Side-chain replacements in a nanobody against a Myxococcales CBS domain-containing protein

A tryptophan on a short helix marks this site on a CBS domain-containing protein from Myxococcales. Around it lie hydrophobic side chains, several arginines and a loop bearing acidic residues. The binder is a nanobody (VHH), and numbering runs sequentially along each chain.

Target: MDATRVATVMTPFPYHVDAREDLRTAHGMMEQHDIRHLPVMRDGELAGIVSQRELEVAMSLMGERDPELRLPVWAICRRDPRKVELDASIVEVAEMMANEHIGSVLVTRKGKLAGIITTVDICRAFAELLRGNSPPDVVA

Starting binder: QVQLQESGGGLVQAGGSLRLSCVASGRNIEKNLHVWFRQAPGKERKFVAAIKVGETVYAESVKGRFTISRDNAKNTVHLQMNSLKPEDTAVYYCHSYDTELVPNYWGKGTQVTVSS

Folding the sequences together gives this model.
């Protein structure tokens, strides 16, 4: 596998949430698994993405203590998430994340969700790259 | 800039019906999340119902009695309120969030009073 491809860096088979799921349940999943982004699925298809920040902002604005607040994830999720195909370049994704100020990009294979690549994934890959980039032995 | 105007409130007997309207002017809000909230005197604002592109969700206390809908041609959101109870007495506010949850818009509210 080409080491510069997103497949080598991404988190495969990410946790995800159904679009009809309650905001609080999605937020709880994020806290339980120490994740900050959830792909949103509907009827087995990728429908969007939601971040922990977006959930917290929405809950704060709409009355977090209100027991009647029953907003599903589809109400606040982004319907046009940034995504790349499995064979995309890590460089392209890293530049996209930096330029657009986003913390994750979804990875698809033939249009189906295959993974997620986060800033943490990029940082981990960079550390491994630096560790593996020790100077080669010089042949005298 | 979006401006919202609620209307359709009034005094009604318990068991009666009212239809609230929220008319938006300025920008097209077809893809926005629209939310009705209500606030009784001295109480915190409470969620009532929401609609986005045809998907709807309701507070449990109003489910089966209230129906939220949208007329895109008139850039208007409606709340049909049936089987009204004294507990439904409140000022009802229309609220609109764009697709990025930045910024949001509020109307001035319309009073609904349900007498016993």
């Amino acid at each position: 596998m080409d080491a510069t491809r997103v497949a080598t860096v991404m988190t495969p088979f990410p946790y995800h949430v159904d679009a009809r799921e309650d905001l609080r349940t999605a937020h709880g999943m994020m806290e339980q698994h120490d994740i900050r982004h959830l792909p949103v699925m509907r009827d087995g298809e990728l429908a969007g993405i939601v971040s922990q920040r977006e959930l917290e902002v929405a809950m704060s604005l709409m009355g977090e203590r209100d027991p009647e607040l029953r907003l599903p994830v589809w109400a606040i999720c982004r319907r046009d998430p940034r995504k790349v195909e499995l064979d995309a370049s890590i460089v392209e994704v890293a530049e996209m994340m930096a330029n657009e100020h986003i913390g994750s990009v979804l990875v698809t294979r033939k249009g189906k969700l295959a993974g997620i690549i986060t800033t943490v994934d990029i940082c981990r890959a960079f550390a491994e790259l630096l560790r593996g980039n020790s100077p080669p032995d010089v042949v005298a | 800039q979006v401006q919202l105007q609620e209307s359709g409130g009034g005094l009604v007997q318990a068991g009666g019906s009212l239809r609230l309207s929220c008319v938006a002017s300025g920008r097209n809000i077809e893809k926005n999340l629209h939310v009705w909230f209500r606030q009784a005197p001295g109480k915190e604002r409470k969620f009532v119902a929401a609609i986005k592109v045809g998907e709807t969700v309701y507070a449990e206390s109003v489910k089966g009695r209230f129906t939220i809908s949208r007329d895109n041609a008139k850039n208007t959101v409606h709340l049909q309120m049936n089987s009204l109870k004294p507990e439904d007495t409140a000022v009802y506010y229309c609220h609109s969030y764009d697709t990025e949850l930045v910024p949001n818009y509020w109307g001035k509210g319309t009073q609904v009073t349900v007498s016993s």

All structures and binding outcomes here are computed, not measured. Initially, the binder's CDR2 lies against target Trp74, its CDR3 meets Leu61, Met62 and Ile76, and framework residues reach the loop from Asp66 to Leu71. Each variant is made from, and compared with, the best design so far, called the incumbent.

1. The binder carrying A50F is predicted to underperform the incumbent by a wide margin. Ala50 in CDR2 only grazes target Leu71, and the variant has no reliable docked structure. A phenyl ring probably needs more room than this position offers.

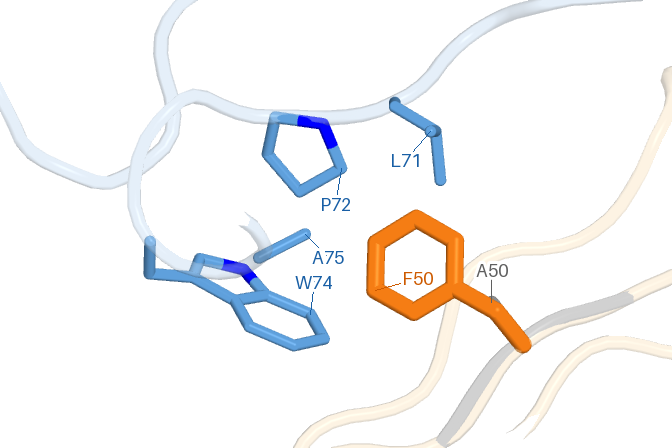
A50F overlaid on the incumbent's pose near target Leu71, Pro72, Trp74 and Ala75, with the old side chain gray, the new one orange and target residues blue. Each close-up shows one of several predicted models, with close polar atoms joined by dashes; some don't hold up in repeat predictions, and the text doesn't count them.

2. V57N is predicted to be strongly unfavorable for binding. Binder Val57 in CDR2 rests on target Pro72 and Trp74, whereas asparagine yields no dependable pose. Its polar amide is presumably a poor partner for these rings.

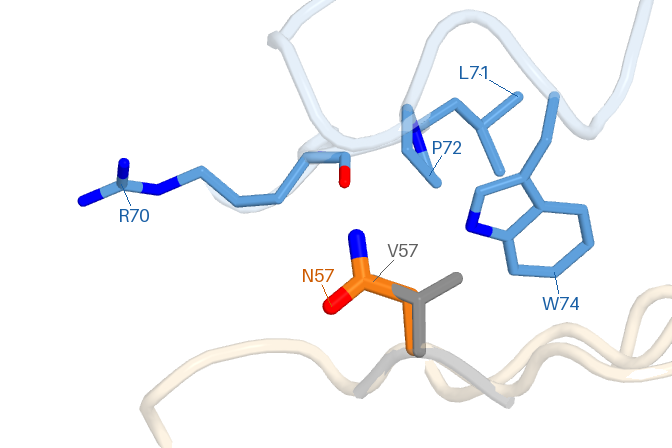
V57N overlaid on the incumbent's pose near target Pro72 and Trp74.

3. For E55W+A59R, predicted binding is sharply down. In CDR2, Glu55 forms a salt bridge with target Arg42 and lies against Trp74, while Ala59 touches Glu68. The variant cannot be placed with confidence. Tryptophan removes the charge pair, but the replacements' effects cannot be separated here.

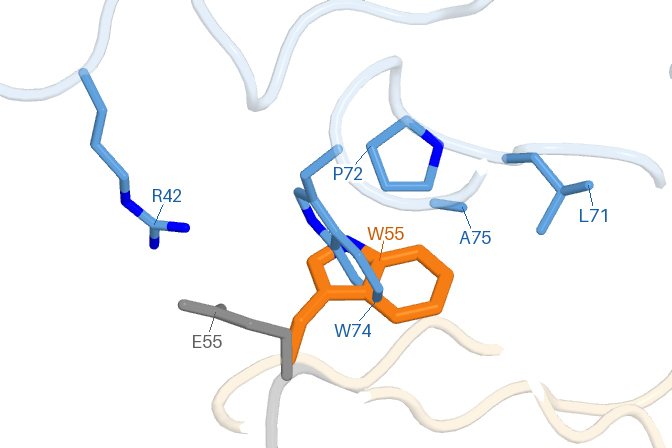
E55W overlaid on the incumbent's pose near target Arg42 and Trp74.

4. E55D+A59N gives a binder likely on par with the incumbent. Asp55 keeps the contacts with target Arg42 and Trp74 and also pairs with Arg79, while Asn59 trades contact with Glu68 for a hydrogen bond to Asp66. A shorter acid seems tolerated at 55, but the pair is not adopted.

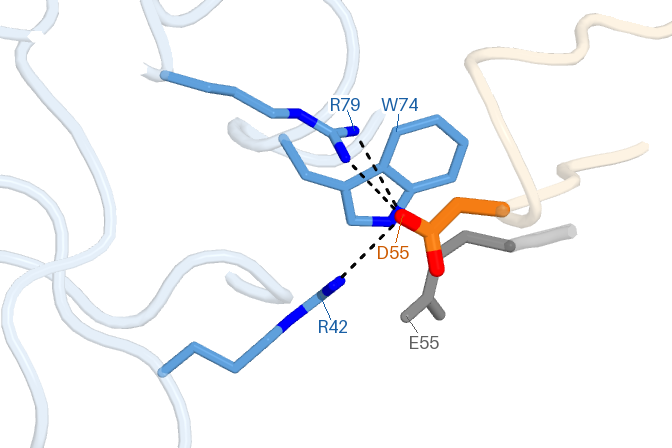
E55D with target Arg42, Trp74 and Arg79.

5. With L33Y+Y97D, modelled association deteriorates greatly. Leu33 in CDR1 contacts target Met62 and Ala75, and Tyr97 in CDR3 covers Leu61 and Met62. No trustworthy pose remains. Either added bulk at 33 or a charge against this hydrophobic surface could be responsible.

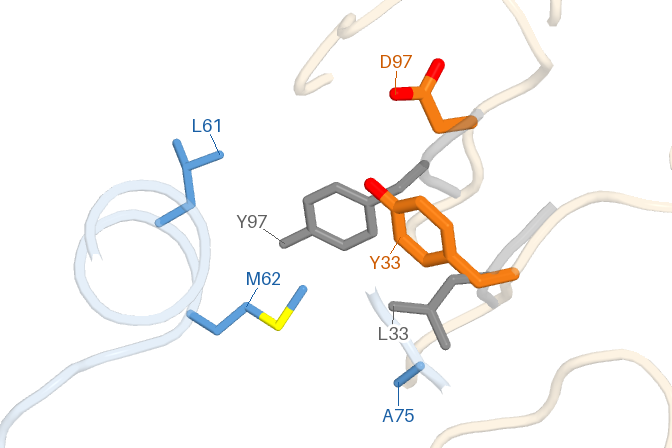
L33Y+Y97D overlaid on the incumbent's pose near target Leu61, Met62 and Ala75.

6. K52E+E55W is expected to weaken the complex severely. Lys52 in CDR2 lies against target Trp74 and Ala75 and hydrogen-bonds to the Ala75 backbone, despite the like charge of nearby Arg79. Glutamate cannot donate that bond, and Trp55 again forfeits the Arg42 salt bridge. Either may explain why no convincing pose emerges.

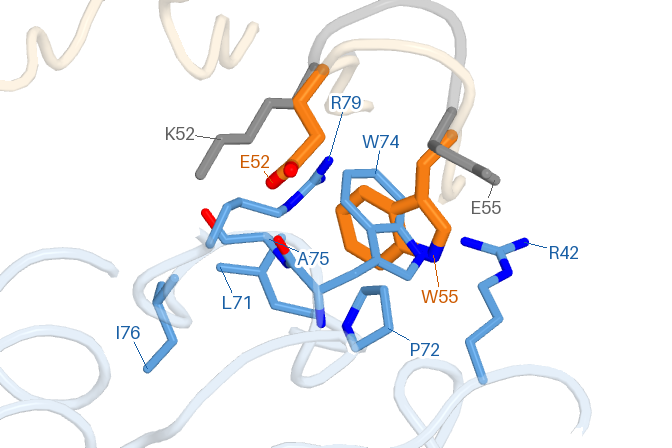
K52E+E55W overlaid on the incumbent's pose near target Arg42, Trp74, Ala75 and Arg79.

7. The binder carrying V57I is predicted to underperform the incumbent. Isoleucine retains contact with target Pro72 and Trp74 and also reaches Leu71. The contacts alone do not explain the decline, although the space may best fit a side chain of valine's size.

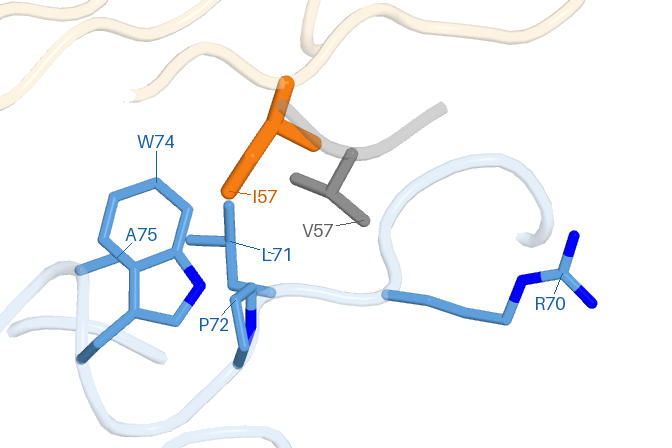
V57I with target Leu71, Pro72 and Trp74.

8. Y97W is predicted to be neutral for binding. The larger ring keeps target Leu61 and Met62 and extends to target Val57, Ala58 and Ile76. Elsewhere, binder Val35 gains contact with Met62, while binder Val57 loses Trp74. These shifts may offset one another, and Tyr97 stays.

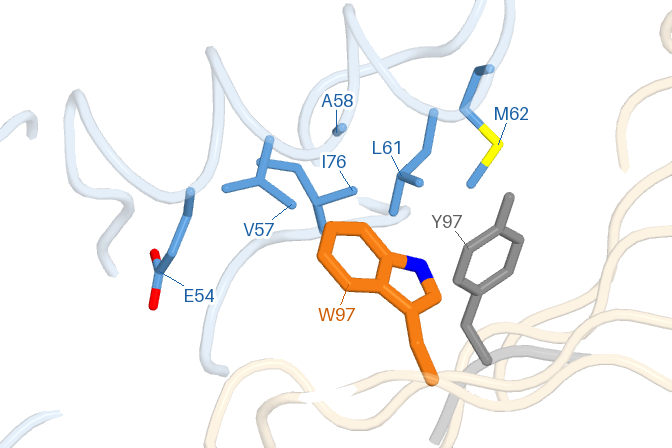
Y97W with target Val57, Ala58, Leu61, Met62 and Ile76.

9. For K52R+V57T, predicted binding is up, and this variant becomes the incumbent. Where lysine bonded only to Ala75, Arg52 hydrogen-bonds to the backbone of target Trp74, Ala75 and Cys77, and it lies against Arg79 despite their like charges. Thr57, similar in shape to valine, keeps Pro72 and Trp74. Arginine's broad guanidinium group plausibly suits the backbone carbonyls at this helix end, though neither replacement is tested alone.

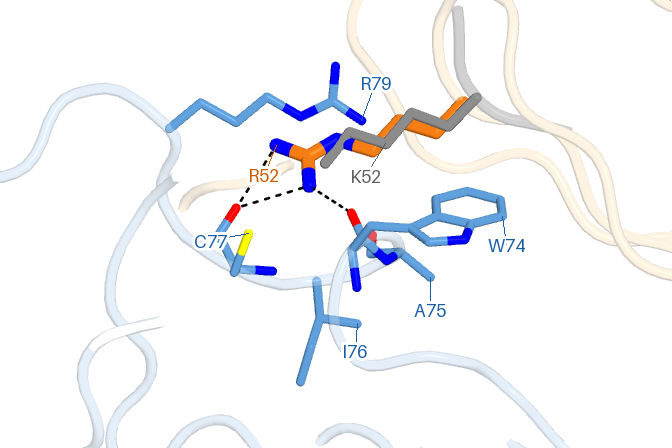
K52R with target Trp74, Ala75, Cys77 and Arg79.

10. E55W alone gives a binder likely much looser than the incumbent. Glu55 now pairs with both target Arg42 and Arg79 while touching Trp74, and tryptophan leaves no credible pose. This replacement could by itself account for variants 3 and 6, presumably through lost charge, added bulk or both.

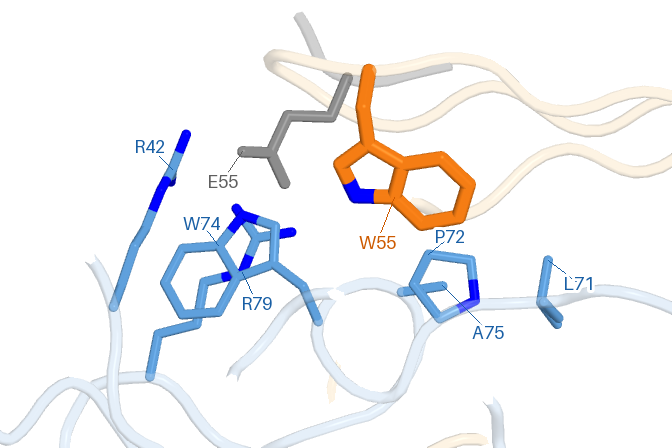
E55W near target Arg42, Trp74 and Arg79.

11. With V53E, modelled association improves, and the replacement is carried forward. Val53 in CDR2 scarcely reaches target Arg79, whereas glutamate forms a salt bridge with it, perhaps also easing repulsion between Arg79 and binder Arg52. Binder Thr99 gains contact with target Ile76, and binder Phe47 loses Leu71.

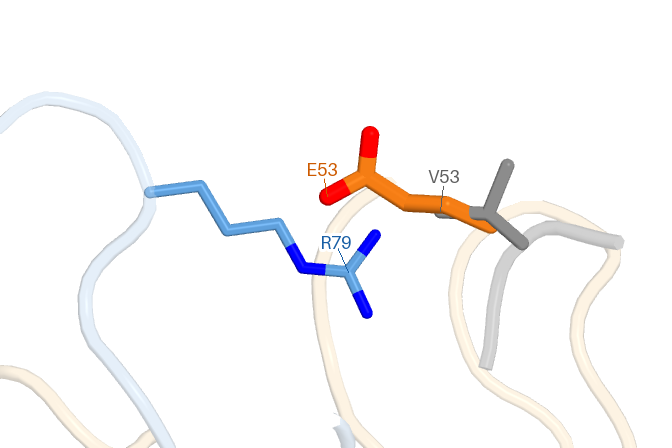
V53E with target Arg79.

12. L33Y is expected to weaken the complex greatly. Leu33 sits on target Ala75 in the incumbent, and the tyrosine variant has no reliable placement, probably because the ring crowds the interface. Since L33Y suffices for a large loss, variant 5 says little about Asp97.

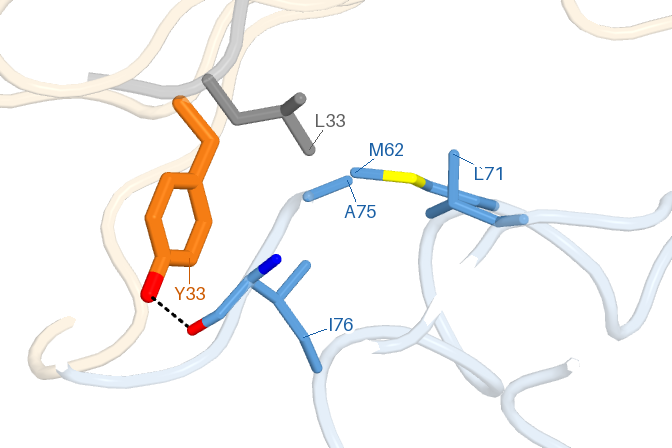
L33Y near target Met62, Leu71, Ala75 and Ile76.

13. The binder carrying T57V+T99V is predicted to match the incumbent, which is retained. Binder Val57 contacts target Pro72 and Trp74 as threonine does. In CDR3, Val99 only brushes Glu54, Ile76 and Cys77, where Thr99 rested on Ile76, and binder Phe47 regains Leu71. The result suggests, without proving, that Arg52 supplies the gain in variant 9.

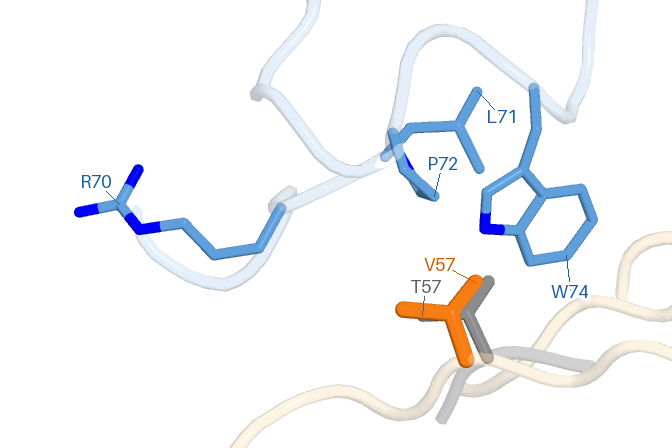
T57V with target Leu71, Pro72 and Trp74.

14. A59R is predicted to be favorable for binding and joins the incumbent. Alanine is barely in contact with target Glu68, whereas arginine forms salt bridges with Asp66 and Glu68. Binder Phe47 regains Leu71 but loses its backbone hydrogen bond to Asp66; binder Ser61 loses a hydrogen bond to Glu68, and Thr99 leaves Ile76. Charge pairing apparently outweighs these losses, a benefit that Trp55 may have masked in variant 3.

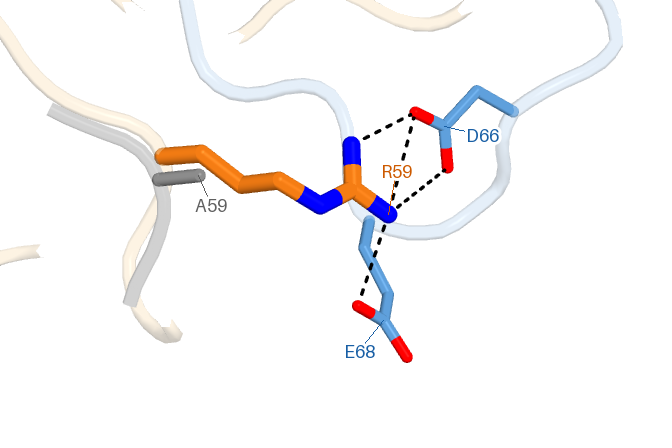
A59R with target Asp66 and Glu68.

15. For N104D, predicted binding is flat. Neither side chain at this CDR3 position holds a steady contact with the target, so the new charge has no evident partner. Binder Arg59 packs more closely against target Glu68, but the incumbent stands.

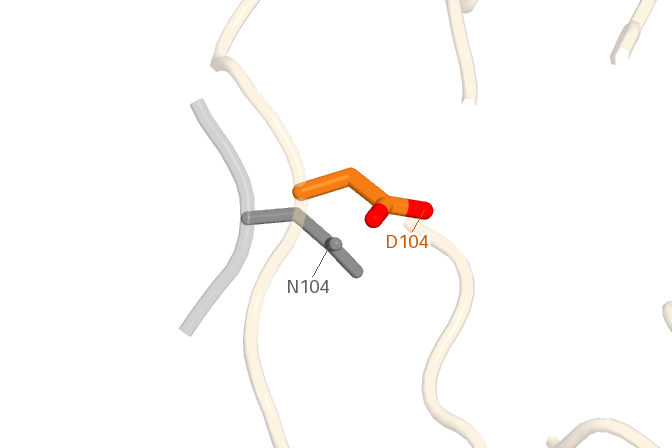
N104D, with no target residue close enough to draw.

16. N32D+V102L gives a binder likely looser than the incumbent, and it is set aside. Neither position 32 in CDR1 nor 102 in CDR3 contacts the target consistently, before or after. Binder Leu33 gains contact with target Met62, which does not explain the decline.

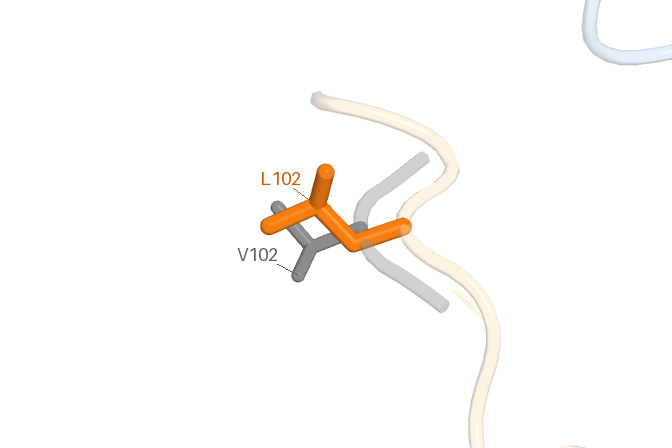
V102L, with no target residue close enough to draw.

The best design overall is variant 14, which carries K52R+V53E+V57T+A59R and is predicted to bind far better than the starting nanobody, with a confidently modelled interface.

Final binder: QVQLQESGGGLVQAGGSLRLSCVASGRNIEKNLHVWFRQAPGKERKFVAAIREGETTYRESVKGRFTISRDNAKNTVHLQMNSLKPEDTAVYYCHSYDTELVPNYWGKGTQVTVSS

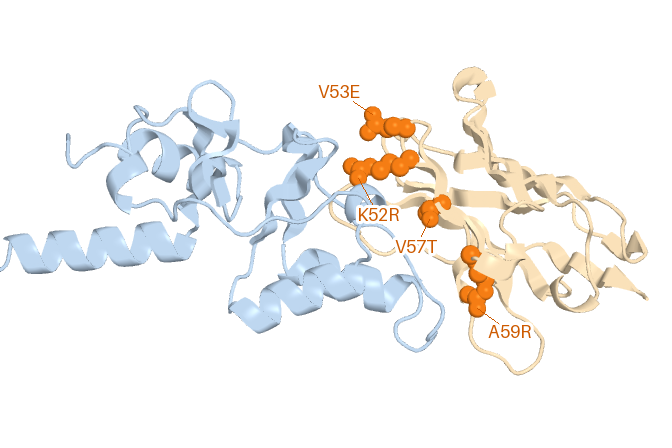
The final complex, with the target pale blue, the binder pale orange and side chains that differ from the start as orange spheres.

For this target, the predictions favor a CDR2 that complements the charges on either side of Trp74. They favor acids at binder positions 53 and 55, facing target Arg79 and Arg42, and arginine at 59, facing Asp66 and Glu68. Arginine at 52 appears well suited to the backbone of target Trp74, Ala75 and Cys77, and position 57 suits a small branched residue, threonine or valine, against Pro72 and Trp74.

The rest of the modelled interface is largely hydrophobic. Binder Leu33 meets target Ala75, Val35 and Phe37 meet Met62, Phe47 meets Leu69 and Leu71, and Leu101 lies along the helix at Glu54, Val57 and Ala58. Position 97 accepts tyrosine or tryptophan over Leu61 and Met62, and framework Glu44 adds a salt bridge to target Arg65. The predictions argue against large aromatics at 33, 50 and 55 and against asparagine or isoleucine at 57, and they show no benefit from the replacements tried away from the interface.